# Designing a minibinder for a DUF5071 domain-containing protein

The target is a DUF5071 domain-containing protein from *Leminorella grimontii*.

Target sequence: METEWYSERNQRELNLIYPNIADNMKMLPELDKSTIQDVIAFLLALFESSHVENICYARRQLWQISPSWLEAHFLPVVETLSCLGLFDYEDDWLYRRLLEAIAHSPALLEQAIVRGEGALNLEVLEAAEDFRRYLPNGTNYFVTFLAQEDLERGK

Starting binder sequence: GLTIEEGADKAASRAISKNAKTARKIEKIAVEVAKEAGFSPSNGAKRVSLLGEKLAEVGIELADDEVFHISRKVMLKLLIN

Modelled complex:
């Protein structure tokens, strides 16, 4: 049976959604809404993987998207996907993976923290508290920490 | 998405890590691993690998993404103190 590297499979699958998007994720905001939703849904689905490389790949791709676009549009898209059953804010593991992906944008991170503070799952509440405690006093170091670690793991 | 069998395997792994006594033991080990492997971003792979090894030594088998998740959770908590 032929074995494929995770990054090669992820690149191929993304490029089936829109040609060459895997190497040009910064252009995502220019695409139509359904394509944007399909791409983000694919990346969020990687957060469910048992393979760390997929989780890190998804976060690195989200990191390529303009912070100003993410601040305005990302969480509304995630909410739409959540209503479709494609992301679960009550899953503390998915929620932490989401928070780590947007920690580089304090405004976006705070919005996501507020969203999680409405959760029933105590582990989601714990995650929201952890990131809220970190946000005002050390965000730059933790953001650097996450970005460096994801870059090294996702090779 | 996940098949029923993949979902069941993942749920079983999470149930082990969420047992209250087991979770406390895992967290203690993860803190000691972080101190041994180092707190810098460049030590991330070492922290995760060493955590997996130490957990296996005491009979705790977790999926790779679960070990990674726990290692990062502990690192955030250490950084906010």
């Amino acid at each position: 049976m032929e074995t494929e590297w995770y990054s090669e499979r992820n690149q191929r699958e993304l490029n089936l959604i829109y040609p060459n998007i895997a190497d040009n994720m910064k252009m995502l905001p220019e695409l139509d809404k359904s394509t944007i939703q399909d791409v983000i849904a694919f990346l969020l689905a990687l957060f469910e993987s048992s393979h760390v490389e997929n989780i890190c790949y998804a976060r690195r791709q989200l990191w390529q998207i303009s912070p100003s676009w993410l601040e305005a549009h990302f969480l509304p898209v995630v909410e739409t996907l959540s209503c479709l059953g494609l992301f679960d804010y009550e899953d503390d593991w998915l929620y932490r993976r989401l928070l780590e992906a947007i920690a580089h944008s304090p405004a976006l991170l705070e919005q996501a923290i507020v969203r999680g503070e409405g959760a029933l799952n105590l582990e989601v509440l714990e995650a929201a508290e952890d990131f809220r405690r970190y946000l005002p006093n050390g965000t730059n170091y933790f953001v650097t920490f996450l970005a460096q670690e994801d870059l090294e793991r996702g090779k | 998405g996940l098949t029923i069998e993949e979902g069941a395997d993942k749920a079983a792994s999470r149930a082990i890590s969420k047992n209250a006594k087991t979770a406390r033991k895992i967290e203690k080990i993860a803190v000691e691993v972080a101190k041994e492997a180092g707190f810098s971003p460049s030590n991330g792979a070492k922290r995760v690998s060493l955590l997996g090894e130490k957990l296996a030594e005491v009979g705790i088998e977790l999926a790779d993404d679960e070990v990674f998740h726990i290692s990062r959770k502990v690192m955030l908590k250490l950084l906010i103190n």

Every structure and binding outcome described here comes from computer prediction, not from measurement.

## The target's aromatic residues and their surroundings

What happens when the binder's glutamate 66, on helix 4, is changed to leucine?

The mutant scores below the starting design, which remains the running best. Both side chains rest against the target's Trp93, but with leucine the binder shifts. Although it makes some new contacts, its Arg72 loses a salt bridge to the target's Glu100. A nonpolar side chain looks like a natural partner for tryptophan, yet here it may disturb how the helix sits.

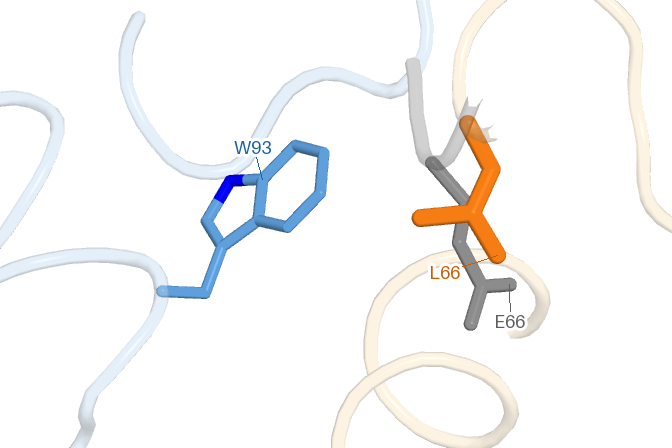
Glutamate 66 to leucine beside Trp93, with the old side chain gray, the new one orange and target residues blue. In every panel, a dashed line is a polar contact in that particular model; the description keeps to bonds found in a majority of the models.

How does the binder fare with leucine 76 to valine, farther along helix 4?

It scores about level with the running best, and Leu76 stays. Leucine touches the target's Asp130, Phe131, Tyr134 and Phe142, whereas the shorter valine reaches only the phenylalanines. Keeping a nonpolar group against those rings may be what matters most.

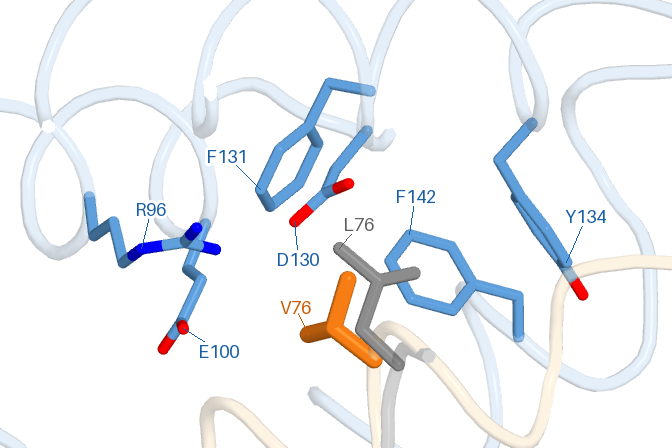
Leucine 76 to valine, with the target's Arg96, Glu100, Asp130, Phe131, Tyr134 and Phe142.

What follows from changing arginine 14 to threonine in the binder's helix 1?

The mutant scores much the same as the running best and is not kept. Arg14 forms a salt bridge with the target's Asp91 and lies against Trp93, while threonine makes no lasting contact. The binder's Lys18 also lets go of the target's Asp92. These salt bridges seem to add little, as is common for charge pairs exposed to water.

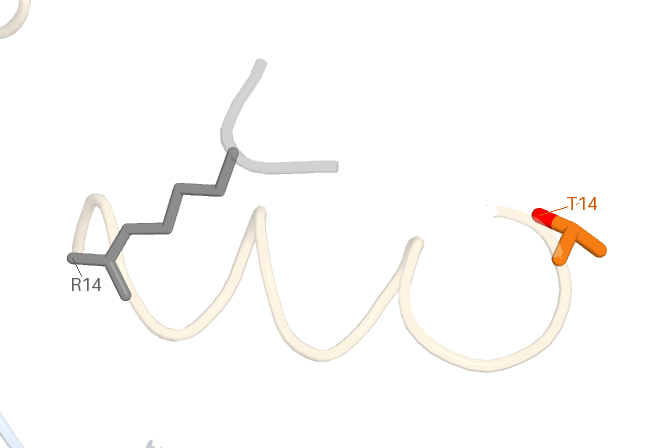
Arginine 14 to threonine, with the old binder overlaid on the new pose and no target residue near enough to draw.

And if the replacement is arginine 14 to lysine?

Again the mutant scores on a par with the running best, so Arg14 remains. Lysine preserves both the salt bridge to the target's Asp91 and the contact with Trp93. Since keeping these contacts and losing them give similar results, the position appears tolerant.

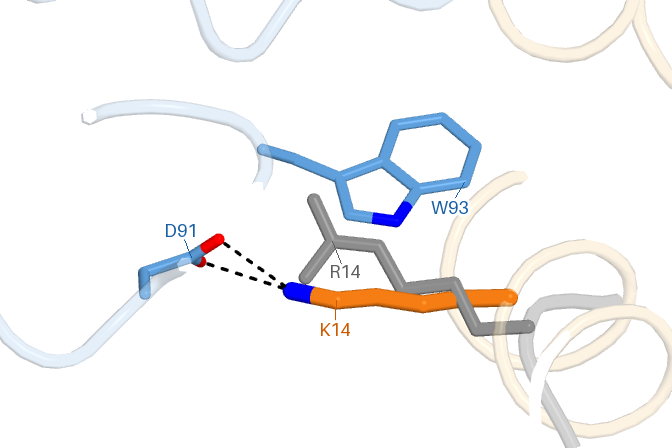
Arginine 14 to lysine, with the target's Asp91 and Trp93.

What does proline 41 to methionine do in the binder's helix 3?

The mutant scores neither clearly above nor below the running best, and Pro41 stays. Proline touches the target's Phe145 and Gln148, and methionine touches Phe145 and Thr144. Both offer a nonpolar surface to the phenylalanine, which may make the exchange an even one.

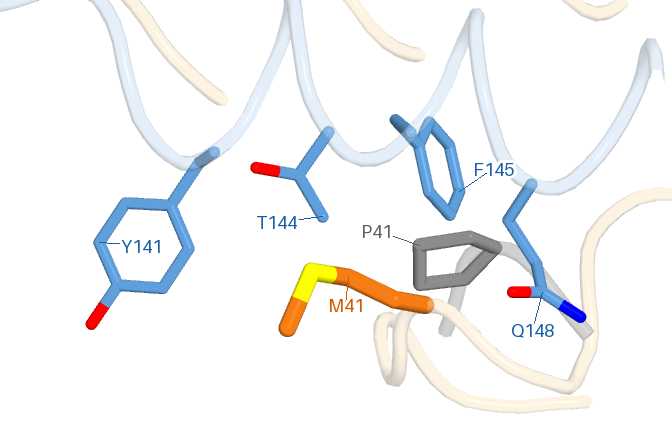
Proline 41 to methionine, with the target's Tyr141, Thr144, Phe145 and Gln148.

How does lysine 10 to phenylalanine, in the binder's helix 1, compare?

It scores about the same as the running best and is set aside. Lys10 donates a hydrogen bond to the backbone of the target's Glu48, but sits near the similarly charged Arg97. Phenylalanine instead leans on the target's Ser50 and Trp93 as the binder shifts. New packing and less repulsion may simply offset the lost polar contacts.

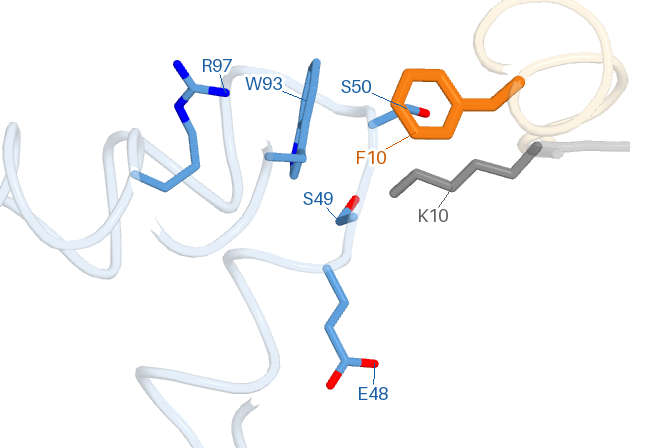
Lysine 10 to phenylalanine, with the target's Glu48, Ser49, Ser50, Trp93 and Arg97.

## The charged side chains

What is the effect of arginine 72 to tryptophan, in the middle of the binder's helix 4?

This mutant scores far below the running best and is dropped. Arg72 forms salt bridges with the target's Glu100, Glu149 and Asp150 and touches Leu146, despite lying near the positive Arg59. With tryptophan, the prediction finds no reliable placement for the binder, so its contacts cannot be read. A bulky, neutral ring is probably a poor match for this acidic cluster.

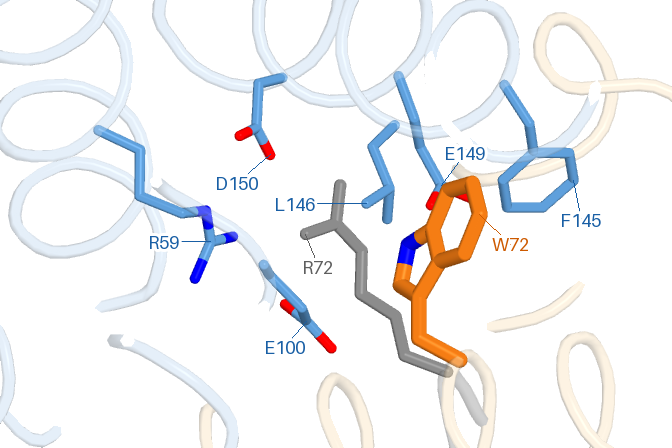
Arginine 72 to tryptophan, overlaid on the earlier design's pose, with the target's Arg59, Glu100, Phe145, Leu146, Glu149 and Asp150.

Where does lysine 18 to arginine, in helix 1, leave the binder?

The mutant scores above the running best and takes its place, so Arg18 is carried forward. Lys18 has a salt bridge to the target's Asp92, whereas the arginine holds no persistent contact in this structure. The contacts do not explain the gain.

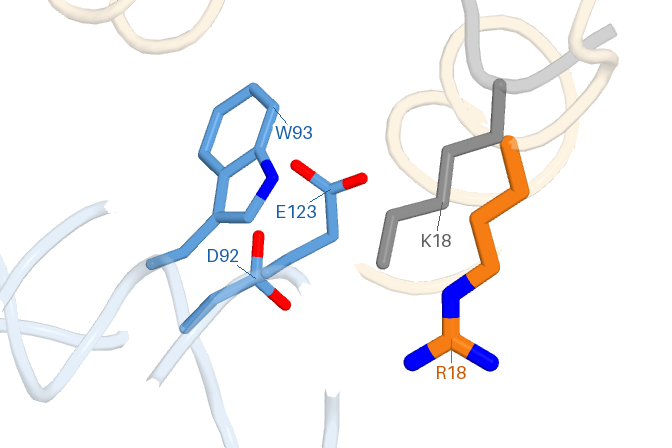
Lysine 18 to arginine, with the target's Asp92, Trp93 and Glu123.

What comes of aspartate 65 to glutamate, near the start of the binder's helix 4?

The result scores below the running best, and Asp65 stays. Aspartate nestles against the target's Ser50, with a hydrogen bond between their backbones, and forms a salt bridge to Arg97. Glutamate touches Ser50 and Trp93 but makes neither polar link, and the binder's Arg72 loses the target's Asp150. The charge is unchanged, so the extra length probably spoils the local fit.

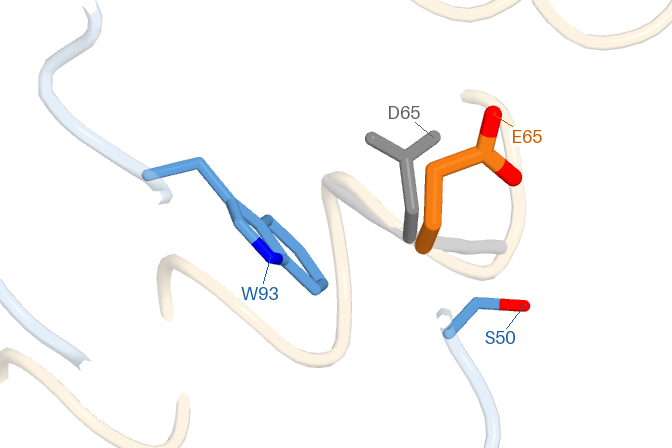
Aspartate 65 to glutamate, with the old binder overlaid on the new pose and the target's Ser50 and Trp93.

How does the binder respond to lysine 77 to arginine, toward the other end of helix 4?

The mutant scores below the running best and is not adopted. Either side chain forms salt bridges with the target's Glu126 and Asp130 while sitting near the positive Arg96. Elsewhere, the binder's Asp65 parts from the target's Arg97, Phe68 from Cys56, and Lys73 from Glu123. Arginine finds no new partner, so these indirect losses may account for the decline.

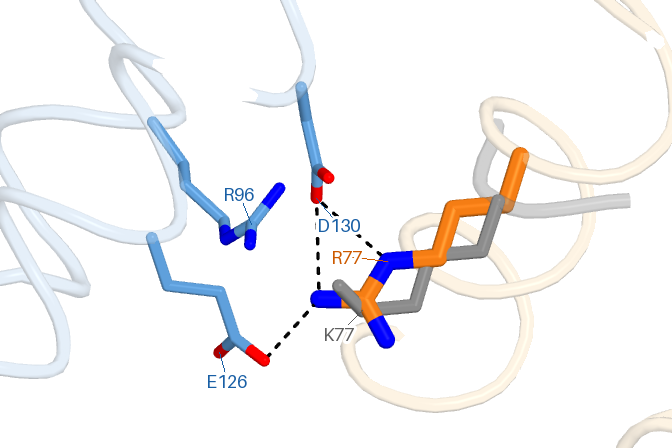
Lysine 77 to arginine, with the target's Arg96, Glu126 and Asp130.

## Helix 2 and the ends of helix 4

What happens with alanine 23 to lysine, in the binder's helix 2?

The mutant scores above the running best and succeeds it, adding Lys23 to Arg18. Alanine has no regular contact with the target, but lysine reaches Glu123 and Glu126 and forms salt bridges with both. The binder shifts, bringing its Arg18 against the target's Glu123 while its Asp65 loses the target's Arg97. A long, positive side chain facing this acidic patch plausibly supplies an extra anchor.

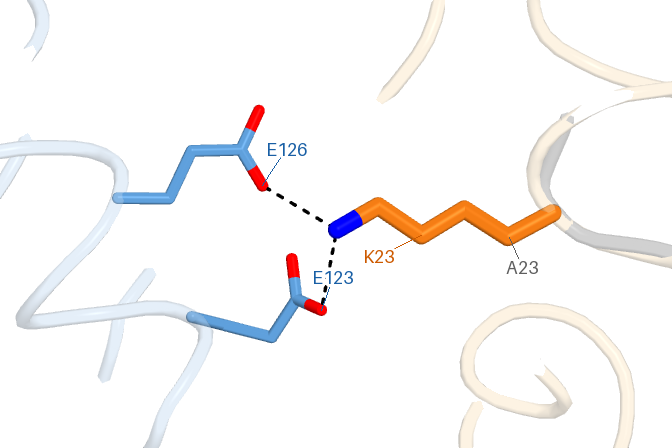
Alanine 23 to lysine, with the old binder overlaid on the new pose and the target's Glu123 and Glu126.

What about aspartate 64 to glutamate, at the start of the binder's helix 4?

It scores about even with the running best, so Asp64 remains. Neither side chain keeps in touch with the target and the charge is the same, leaving little for the interface to respond to.

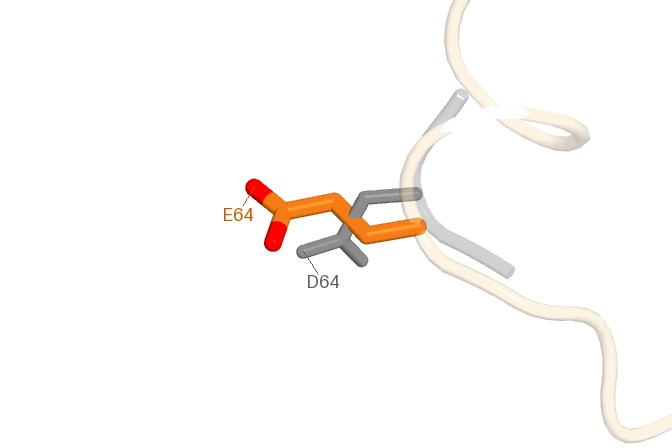
Aspartate 64 to glutamate, with no target residue near enough to draw.

How does lysine 77 to arginine fare now that the binder carries Lys23?

This time the mutant scores above the running best, and Arg77 is carried forward. It retains the salt bridges to the target's Glu126 and Asp130 and adds a backbone hydrogen bond with Tyr134, although it now lies near Arg133 as well as Arg96. The binder's His69 swaps a hydrogen bond to the target's Asp92 for one to Arg97.

As before, the binder's Lys73 loses the target's Glu123, but Lys23 now pairs with that glutamate and may cover the loss. The same replacement can have opposite effects in designs that differ at just one other position.

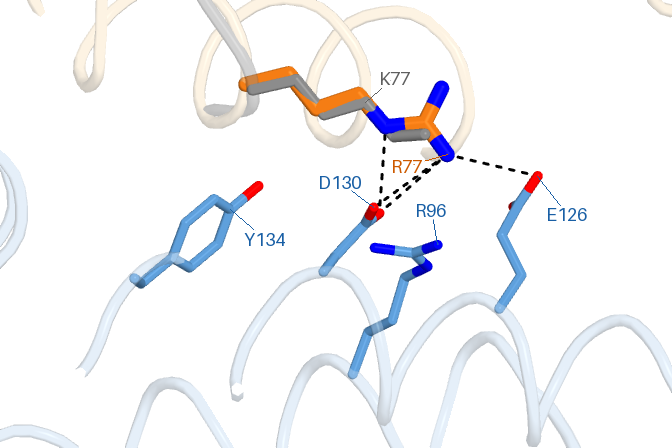
Lysine 77 to arginine, with the target's Arg96, Glu126, Asp130 and Tyr134.

## Helices 3 and 4

What does arginine 72 to asparagine do to the binder's helix 4?

The mutant scores below the running best, and Arg72 is retained. In the current pose, arginine forms salt bridges with the target's Glu100 and Glu149. Asparagine only grazes those residues, Phe142 and Leu146, and the binder shifts. Both the large and the small neutral replacement fall short, suggesting that this site needs a positive charge with long reach.

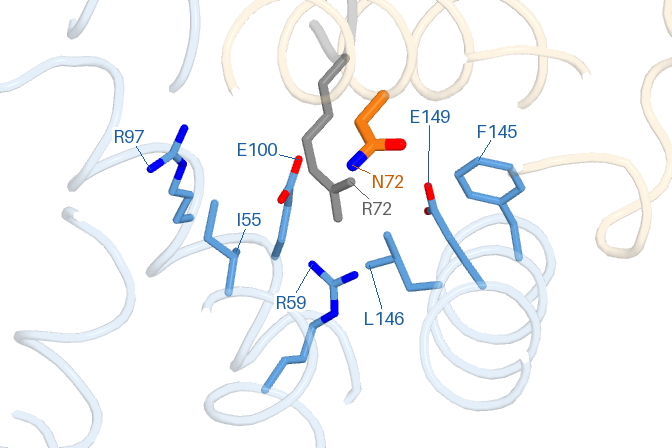
Arginine 72 to asparagine, with the target's Ile55, Arg59, Arg97, Glu100, Phe145, Leu146 and Glu149.

How does leucine 79 to serine turn out, near the end of the binder's helix 4?

It scores below the running best and is discarded. Leu79 lies against the target's Phe145, whereas serine merely brushes Tyr134, Tyr141 and Phe142 in a shifted pose. A small, polar side chain probably leaves too much of this aromatic surface uncovered.

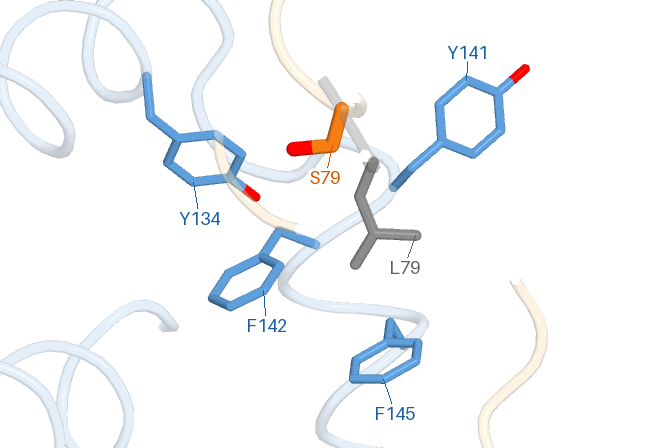
Leucine 79 to serine, with the target's Tyr134, Tyr141, Phe142 and Phe145.

What results from serine 42 to proline in the binder's helix 3?

The mutant scores below the running best, so Ser42 stays. Serine makes a backbone hydrogen bond with the target's Glu152, which proline hardly reaches. Proline has no backbone amide hydrogen to donate and restricts the chain's shape, either of which could break that bond. The binder's Phe68 also loses touch with the target's Ser50 and Ile55.

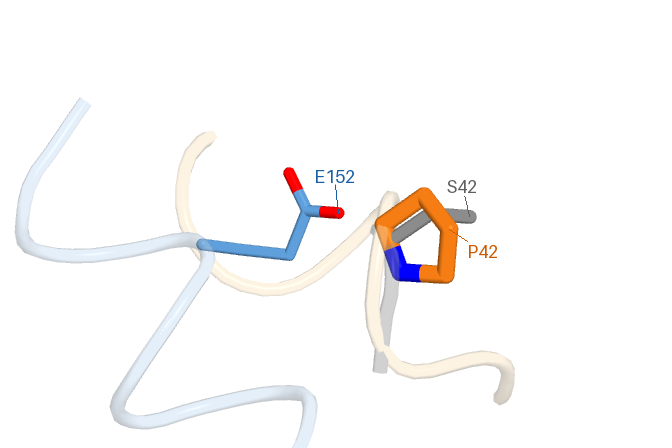
Serine 42 to proline, with the old binder overlaid on the new pose and the target's Glu152.

What is the outcome of phenylalanine 68 to leucine in the binder's helix 4?

The mutant scores far below the running best and is not kept. Phe68 sits against the target's Ser50, Val52 and Ile55. Leucine keeps only Val52 and meets Arg153 instead, while the binder shifts and loses the hydrogen bonds from its Ser42 and His69. Being nonpolar is apparently not enough, and the broad, flat ring may help seat the whole helix.

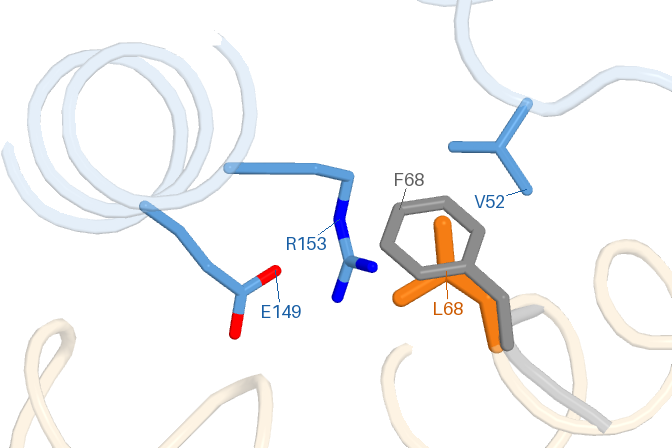
Phenylalanine 68 to leucine, with the old binder overlaid on the new pose and the target's Val52, Glu149 and Arg153.

## The target's Glu123 and Glu126

How does the binder do with lysine 23 to arginine in helix 2?

It scores far below the running best, and Lys23 stays. Arginine keeps the salt bridges to the target's Glu123 and Glu126 and also presses against Glu123. Meanwhile the binder's Arg18 loses the target's Glu123, Ser42 loses Glu152, and Phe68 loses Ser50. The larger arginine may crowd out Arg18, but the contacts do not fully explain so large a drop.

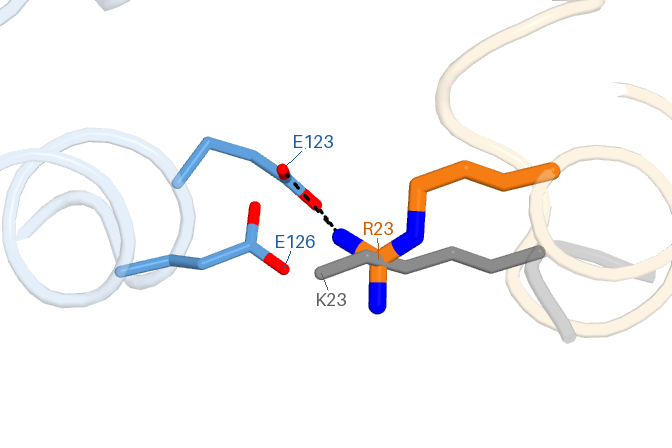
Lysine 23 to arginine, with the target's Glu123 and Glu126.

And what does lysine 23 to asparagine do?

This mutant also scores far below the running best and is dropped. Short and neutral, asparagine only skims the target's Glu123 and forms no salt bridge. The binder shifts, with the same losses at its Arg18, Ser42 and Phe68. Taken with alanine and arginine, this suggests that both the charge and the slender shape of lysine matter here.

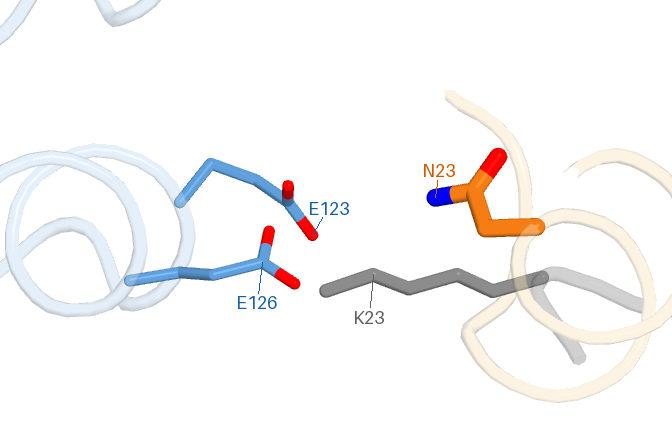
Lysine 23 to asparagine, with the target's Glu123 and Glu126.

## The interface as a whole

The overall best design combines lysine 18 to arginine, alanine 23 to lysine and lysine 77 to arginine. It scores far above the starting design, and its interface is predicted with confidence.

Final binder sequence: GLTIEEGADKAASRAISRNAKTKRKIEKIAVEVAKEAGFSPSNGAKRVSLLGEKLAEVGIELADDEVFHISRKVMLRLLIN

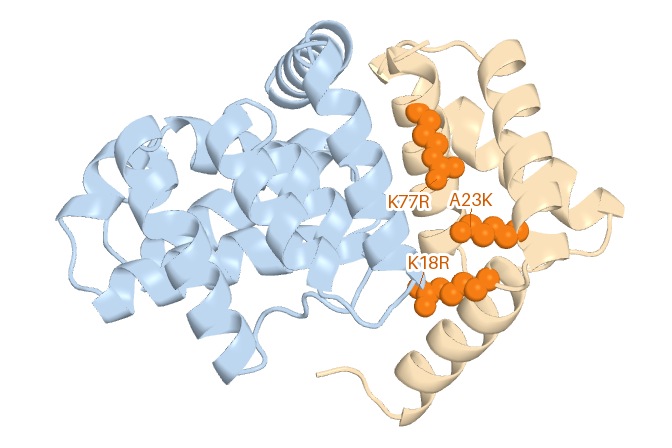
The whole final complex, with the target pale blue, the binder pale orange and the side chains that differ from the start as orange spheres.

The predictions favor a binder that lays helix 4 across the target, matching its nonpolar patches and acidic clusters. They favor an aromatic ring at binder position 68 against the target's Val52 and Ile55, and a long, positive side chain at 72 reaching Glu100 and Glu149. Nonpolar residues at binder positions 76 and 79 cover the target's Phe142 and Phe145, with either leucine or valine tolerated at 76.

Along the target's Glu123, Glu126 and Asp130, the predictions favor lysine at binder position 23 and, once that is present, arginine at 77. They also prefer arginine at 18, which in the final structure touches the target's Glu123 and pairs with Asp92. Binder positions 10, 14, 41 and 64 accept the replacements tried with little change.

The predictions argue against neutral replacements at binder position 72, serine at 79, proline at 42, and leucine at 66 or 68. Even replacements that preserve charge need care, since glutamate at 65 and arginine at 23 both weaken predicted binding.